A phenylalanine near the C-terminus of the target, an HTH hxlR-type domain-containing protein, lay in the largely helical site addressed by a 70-residue minibinder. Nothing was measured at the bench, and all structures and effects on binding were computational predictions.

Target sequence: MTESELNKAIAPASYALNILAGKWNLKILAVLCSYNEIRYNELKRKVYGITGTMLNQSLKDLIENGIVQRVQYNEVPSRVEYSLTGAGLELIPIFEQLFLWGENQLEKSKS

Starting binder sequence: SSKEELISIAIELMKALKKGDKEKVEELLEKLEKFAEKNPDYKEIIYEVIELIKKGNNRGFFILFFIILN

The predicted pose of the binder on its target:
Amino acid sequence: MTESELNKAIAPASYALNILAGKWNLKILAVLCSYNEIRYNELKRKVYGITGTMLNQSLKDLIENGIVQRVQYNEVPSRVEYSLTGAGLELIPIFEQLFLWGENQLEKSKS
Amino acid sequence: SSKEELISIAIELMKALKKGDKEKVEELLEKLEKFAEKNPDYKEIIYEVIELIKKGNNRGFFILFFIILN
């Protein structure tokens, strides 16, 4: 197997792990799963410690990957809301299973 | 540690919400209130989560992992 063939084979896992392991990505997803939709400034306030630059970059990445959606409503003044897409919502049960697995492993290490 | 206590409550809360066990949820919300009183840095965020869950927003518990990961 060539190096190029190996890189293609692991790309799906690398993609998923980069999304799941992102410090700001997880915190942003946690807020978005708790509110049906939320404005930029409210999202920034609820993600403690994030800067505007960090939030902008994380949102851009999450939107480009189809995990988060940005909707602009035609009203005056204009309203912009962020929310999870269907693909984004699919990550929630994956995290829940990861947390349960981690709890079980920690409980075993105590016995 | 305070983080370990919060993680334990958050996981139990997730389990109770998925089962629809309303009595266990109420019990765990009381534990969260006691935790928040002992840990002022978390107080405002924890009461926000409690209010979300009381309004029927069962995903509100997920914010607790945001606190944990911070």

That phenylalanine, target F99, initially met F62 and F65 of binder helix 4, while binder helices 1 and 3 made flanking contacts. In each round, a script mutated the parent sequence, the best design up to that point. Residues below belong to the binder unless assigned to the target.

In round 1, K18Y in helix 1 and G60Y in helix 4 gave a poorer predicted binder. K18 had formed a salt bridge with target E96, and G60 had grazed target S34. The variant could not be placed reliably, so its contacts were unknown. Loss of the charge pair or crowding at the former glycine may have contributed.

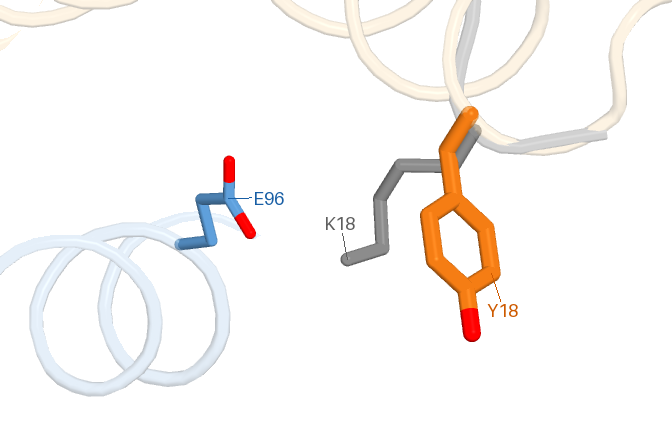
K18Y near target E96, overlaid on the parent pose, with the old side chain in gray, the new one in orange and the target residue in blue. Each close-up shows one of several predicted models, with close polar atoms joined by dashes; the text follows the consensus of the predictions, so the two can differ.

Round 2 introduced F66E in helix 4, which was predicted to be helpful and entered the parent sequence. The phenylalanine had rested against target K27 and A30. The glutamate contacted target K27 and V31 and hydrogen-bonded to the backbone of target Y48, while R59 gained hydrogen bonds to target N36 and the target C33 backbone. A side chain less bulky than the ring may have let the helix settle more favorably.

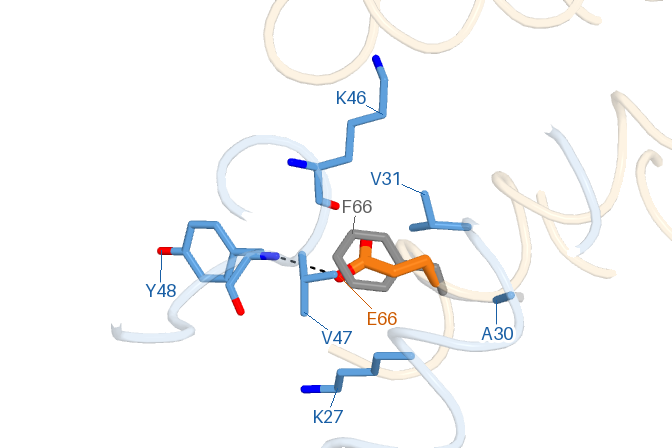
F66E with target K27, A30, V31 and Y48.

Round 3 combined K18L with E66D and produced a much poorer predicted binder. No dependable pose emerged. Leucine could not reproduce the salt bridge from K18 to target E96, and the shorter aspartate may have failed to reach the target Y48 backbone as E66 had. The two effects could not be separated, and neither mutation was kept.

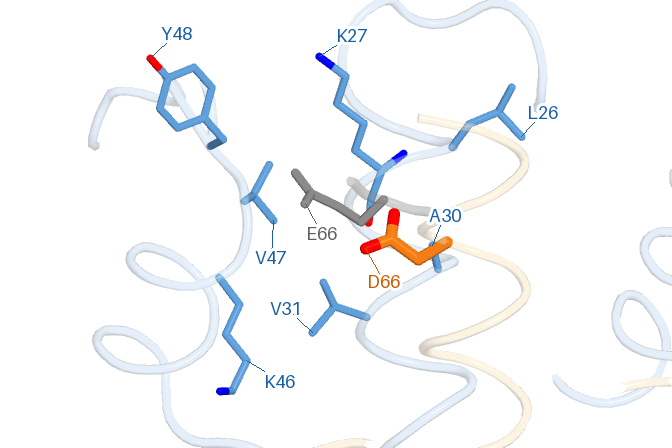
E66D overlaid on the parent pose, near target K27, V31 and Y48.

The helix 1 mutations I7F and I11V, made in round 4, yielded a better predicted binder, and both were retained. I7 had made no persistent target contact, whereas F7 lay across target F99, G102, E103 and L106. V11 touched target E103 as I11 had, and E48 lost its hydrogen bond to target Y35. The ring plausibly filled the space above the target glycine, although this round did not isolate its contribution.

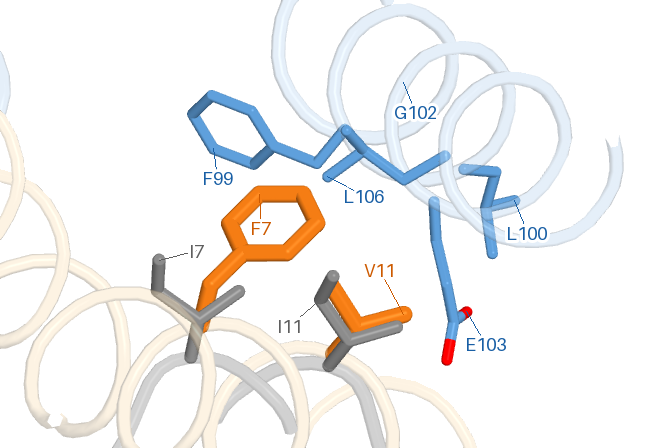
I7F and I11V with target F99, L100, G102, E103 and L106.

In round 5, E4P and M14V, also in helix 1, were predicted to be very harmful. E4 had only brushed target K110, but M14 had lain against target E96 and L100. The variant had no trustworthy placement and was discarded. Proline may have disturbed the start of the helix, or the short, branched valine may have lacked the reach of methionine.

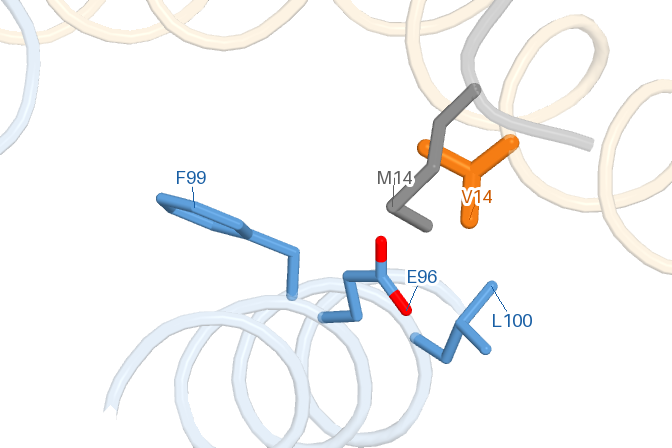
M14V with target E96, F99 and L100.

Round 6 paired the reversion F7I with the loop mutation N57R, and the result was a far poorer predicted binder. I7 gave up the ring's contacts with target F99, G102 and L106 and scarcely reached target E103. R57 lacked the hydrogen bond from N57 to the target S34 backbone. Either loss could have mattered, and gains elsewhere, including a restored bond between E48 and target Y35, did not compensate.

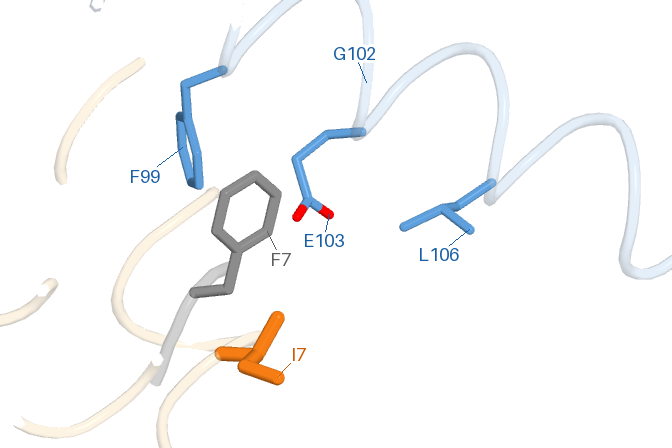
F7I with target F99, G102, E103 and L106.

F62M, the sole mutation of round 7, was predicted to be strongly harmful. From helix 4, F62 had nestled among target C33, I92, E96 and F99, with its backbone hydrogen-bonded to target S34. The methionine variant could not be positioned with confidence. Since methionine is also hydrophobic, this pocket probably favored the breadth and rigidity of an aromatic ring.

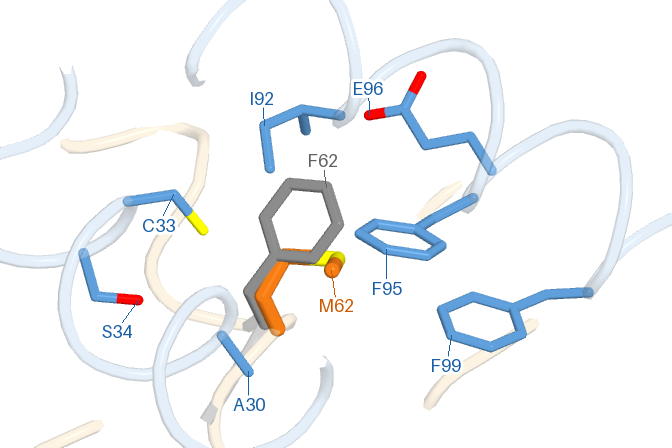
F62M with target C33, S34, I92, F95, E96 and F99.

Round 8 placed L52E in helix 3 and gave a much poorer predicted binder. L52 had leaned on the ring of target Y35, and the variant's binding geometry was unresolved. Glutamate presumably removed a nonpolar contact while adding a charge that was costly to shield from water.

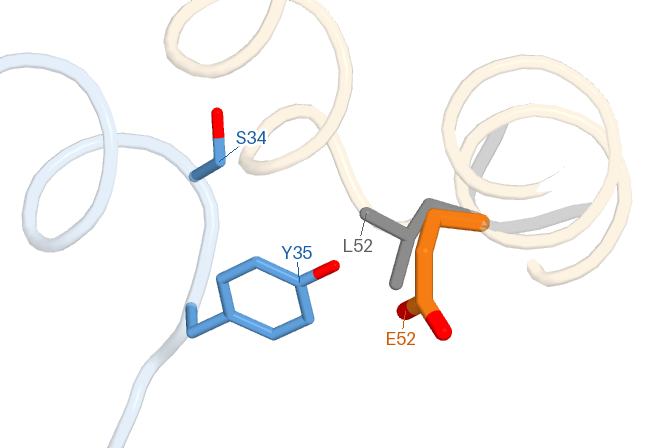
L52E overlaid on the parent pose, beside target S34 and Y35.

In round 9, E48Q in helix 3 and R59S in helix 4 were together predicted to be very harmful. E48 had formed a salt bridge with target K46. R59 had hydrogen-bonded to target C33, S34 and N36 and touched target I92. No reliable complex was obtained, but glutamine lacks the charge of glutamate and serine the reach of arginine, so either could have been responsible.

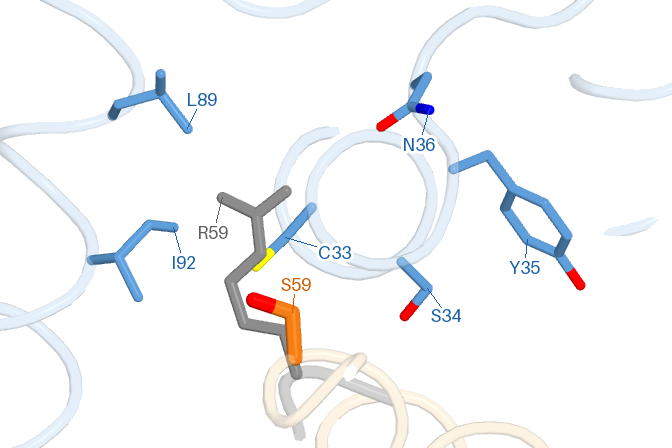
R59S with target C33, S34, N36 and I92.

With E66V, round 10 produced a better predicted binder, which became the parent sequence. E66 had contacted target K27, V31 and V47 and bonded to the target Y48 backbone, whereas V66 merely skimmed this surface. Elsewhere, E48 regained its hydrogen bond to target Y35, F62 met target A30 and I63 rested on target S34, while some other contacts lapsed. The valine's own contacts did not explain the result, though a compact side chain may have helped its neighbors to seat.

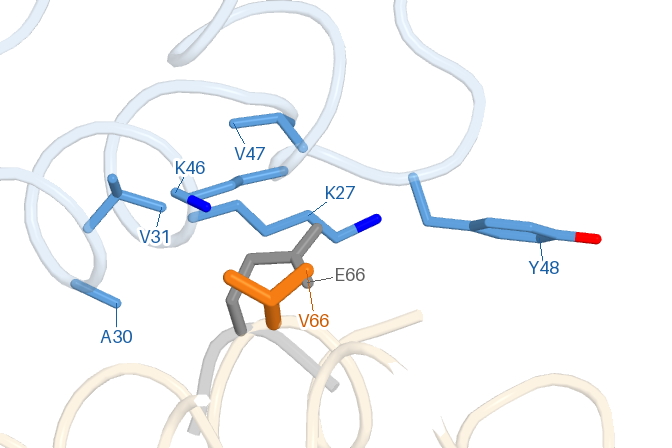
E66V with target K27, A30, V31, K46, V47 and Y48.

Round 11 joined L52Y in helix 3 to I63K in helix 4, a combination predicted to be severely harmful. Y52 kept only a glancing contact with target Y35. I63 had fitted against target V31, S34 and Y35, whereas K63 hydrogen-bonded to the latter two and lost the valine. The bonds from N57 and R59 to target S34 also disappeared, as did the salt bridge from K15 to target E103. Polar contacts appeared to be a poor substitute for aliphatic packing here, although neither mutation was tested alone.

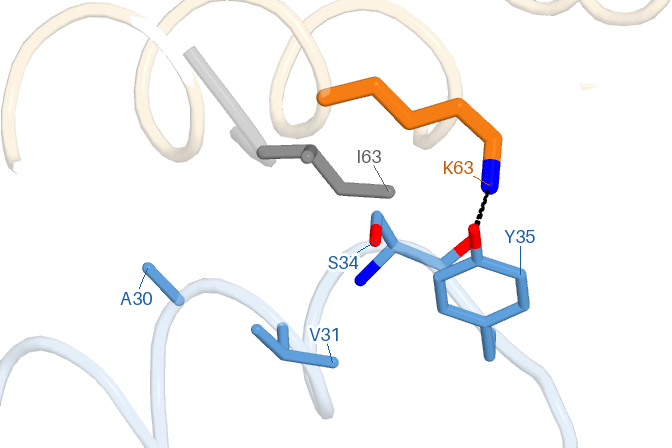
I63K with target A30, V31, S34 and Y35.

A10M in helix 1 and I63L in helix 4, the mutations of round 12, were predicted to be helpful and were carried forward. A10 had lacked a stable target contact, but M10 reached target F99, which M14 and F61 now also touched. L63 preserved the contacts with target V31, S34 and Y35, and F65 replaced F62 against target A30. Fuller hydrophobic enclosure of target F99 was a plausible cause, though the credit belonged to the pair.

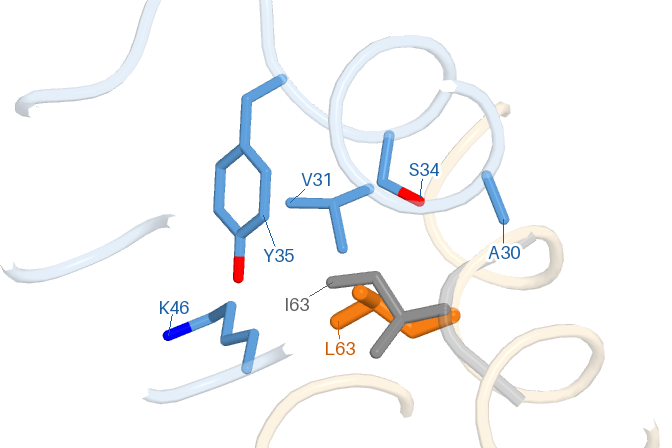
I63L with target A30, V31, S34, Y35 and K46.

In round 13, F35Y in binder helix 2 and N70Q at the C-terminus were predicted to be harmless but brought no advantage, so the parent sequence stood. Binder position 35 made no lasting target contact with either ring. Q70 lay against target Y48 as N70 had, consistent with an exchange of similar amides, and V66 lost its contact with that tyrosine at no evident cost.

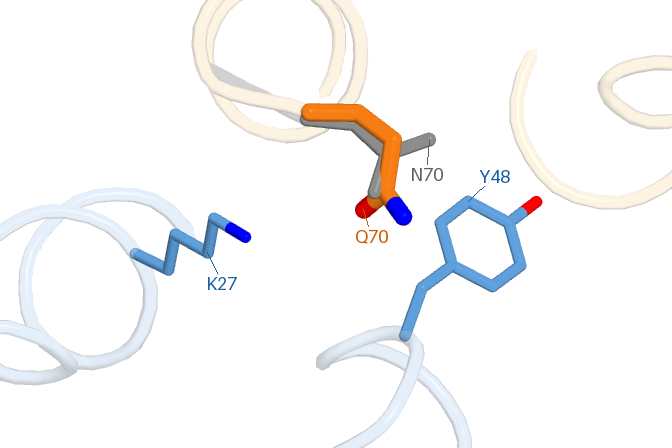
N70Q with target K27 and Y48.

Round 14 tested F7H and returned a far poorer predicted binder. Histidine still touched target F99 and E103 but no longer covered target G102 and L106. Contacts from K15 to target L100, F61 to target F99 and F62 to target F95 were also lost. This single mutation showed the predicted importance of F7 and suggested that a smaller, more polar ring could not fill the same shallow surface.

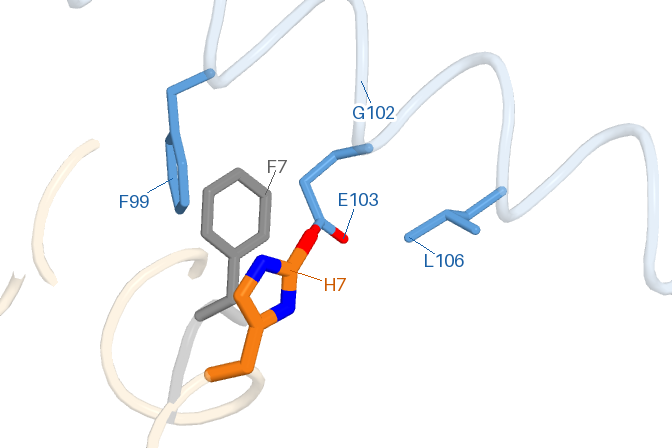
F7H with target F99, G102, E103 and L106.

G60A, in round 15, left predicted binding essentially unchanged and was not adopted. Glycine and alanine both made only marginal contact with target S34, and the rest of the interface was undisturbed. This helix 4 position apparently had room for a methyl group but gained nothing from it.

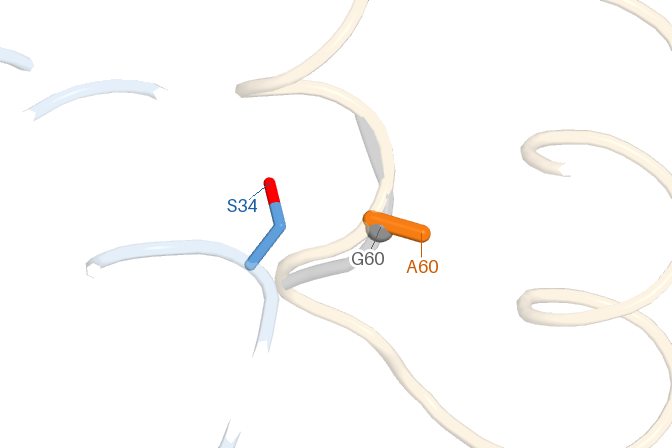
G60A beside target S34.

In round 16, F62L made the design a much poorer predicted binder. Leucine kept the contacts with target C33 and F99 but fell short of target I92 and F95. The neighboring F61, L63 and F65 lost contacts with target F99, S34 and A30, respectively. Together with F62M, this suggested that the full ring was needed to span the pocket and steady helix 4.

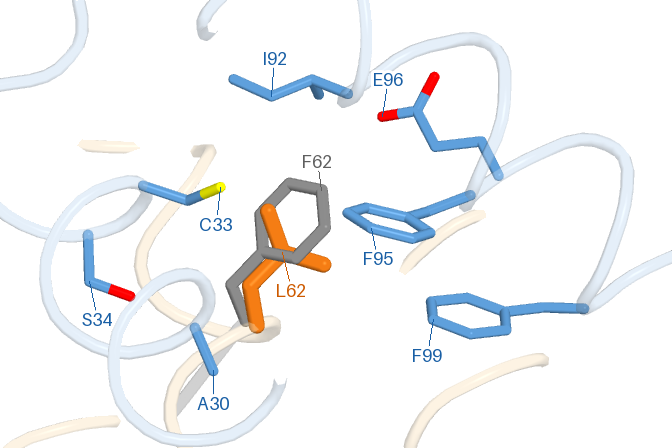
F62L with target A30, C33, I92, F95 and F99.

Round 17 combined V11R in helix 1 with I67M in helix 4, and the pair was predicted to be highly harmful. V11 had sat against target F99 and E103, while I67 had only a faint contact with target Y48. The variant's pose was too uncertain to interpret. A long, charged arginine may have disrupted the nonpolar cluster around target F99, but an effect of I67M could not be excluded.

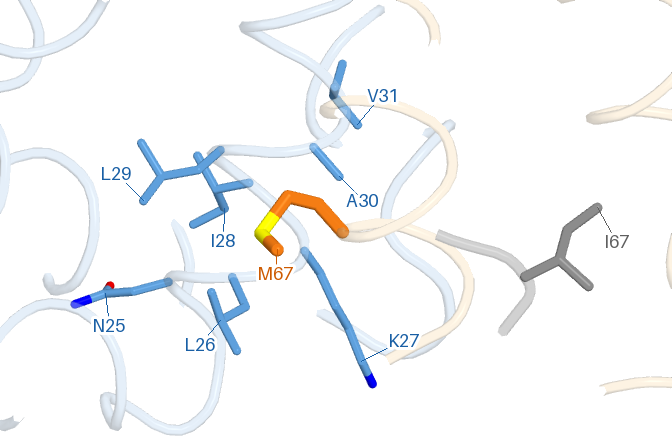
I67M overlaid on the parent pose, with target residues N25 through V31.

The N70V mutation of round 18 gave a poorer predicted binder. Valine left target Y48 and only grazed target K27, and Y42 and V66 also lost their contacts with target Y48. A polar amide may have suited the end of the chain better than a branched hydrophobic group did.

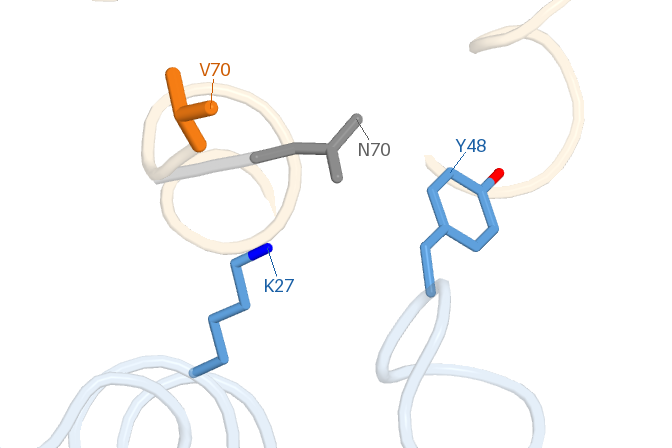
N70V with target K27 and Y48.

Round 19 examined N70Q alone, which was predicted to be harmless and was not retained. As in round 13, glutamine maintained the contact with target Y48 while V66 lost it. Either amide therefore seemed acceptable at this position.

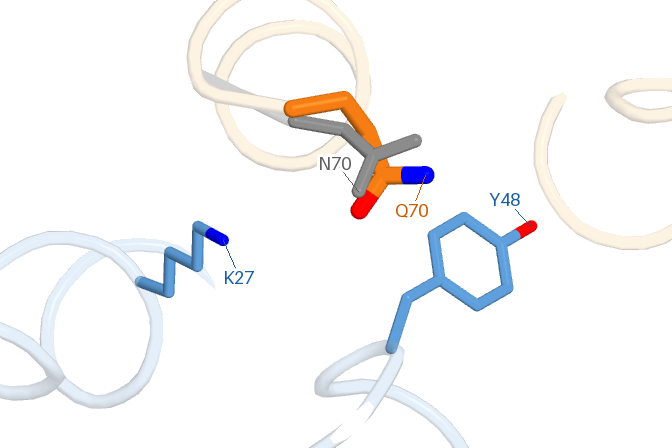
N70Q beside target K27 and Y48.

The best design overall arose in round 12 and differed from the start by I7F, A10M, I11V, I63L and F66V. It was a far better predicted binder than the starting design, and its interface was modelled with confidence.

Final binder sequence: SSKEELFSIMVELMKALKKGDKEKVEELLEKLEKFAEKNPDYKEIIYEVIELIKKGNNRGFFLLFVIILN

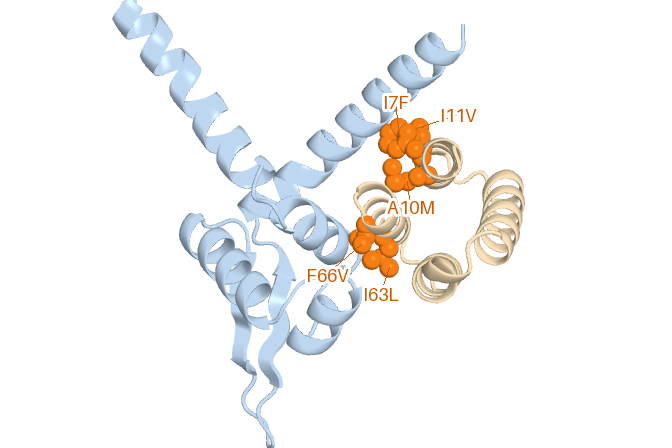
The final complex, with the target in pale blue, the binder in pale orange and side chains differing from the start as orange spheres.

Overall, the predictions favored a binder that surrounded target F99 with hydrophobic side chains. Phenylalanine was preferred at position 62, among target C33, I92 and F95, and at position 7, over target G102 and L106. M10, V11, M14, F61 and F65 completed the cluster. Aliphatic residues at positions 52 and 63 suited target Y35, a compact valine did best at 66, and an amide suited 70 beside target Y48. The favored design also kept salt bridges from K18 to target E96 and from E48 to target K46, along with hydrogen bonds from N57 and R59 around target S34, although these residues were only mutated alongside others.

The predictions argued most directly against methionine or leucine at 62, histidine at 7, glutamate at 52 and valine at 70. On the weaker evidence of paired mutations, they also disfavored placing a positive charge at 11 or 63, shortening M14, or removing the polar contacts that bordered the hydrophobic center.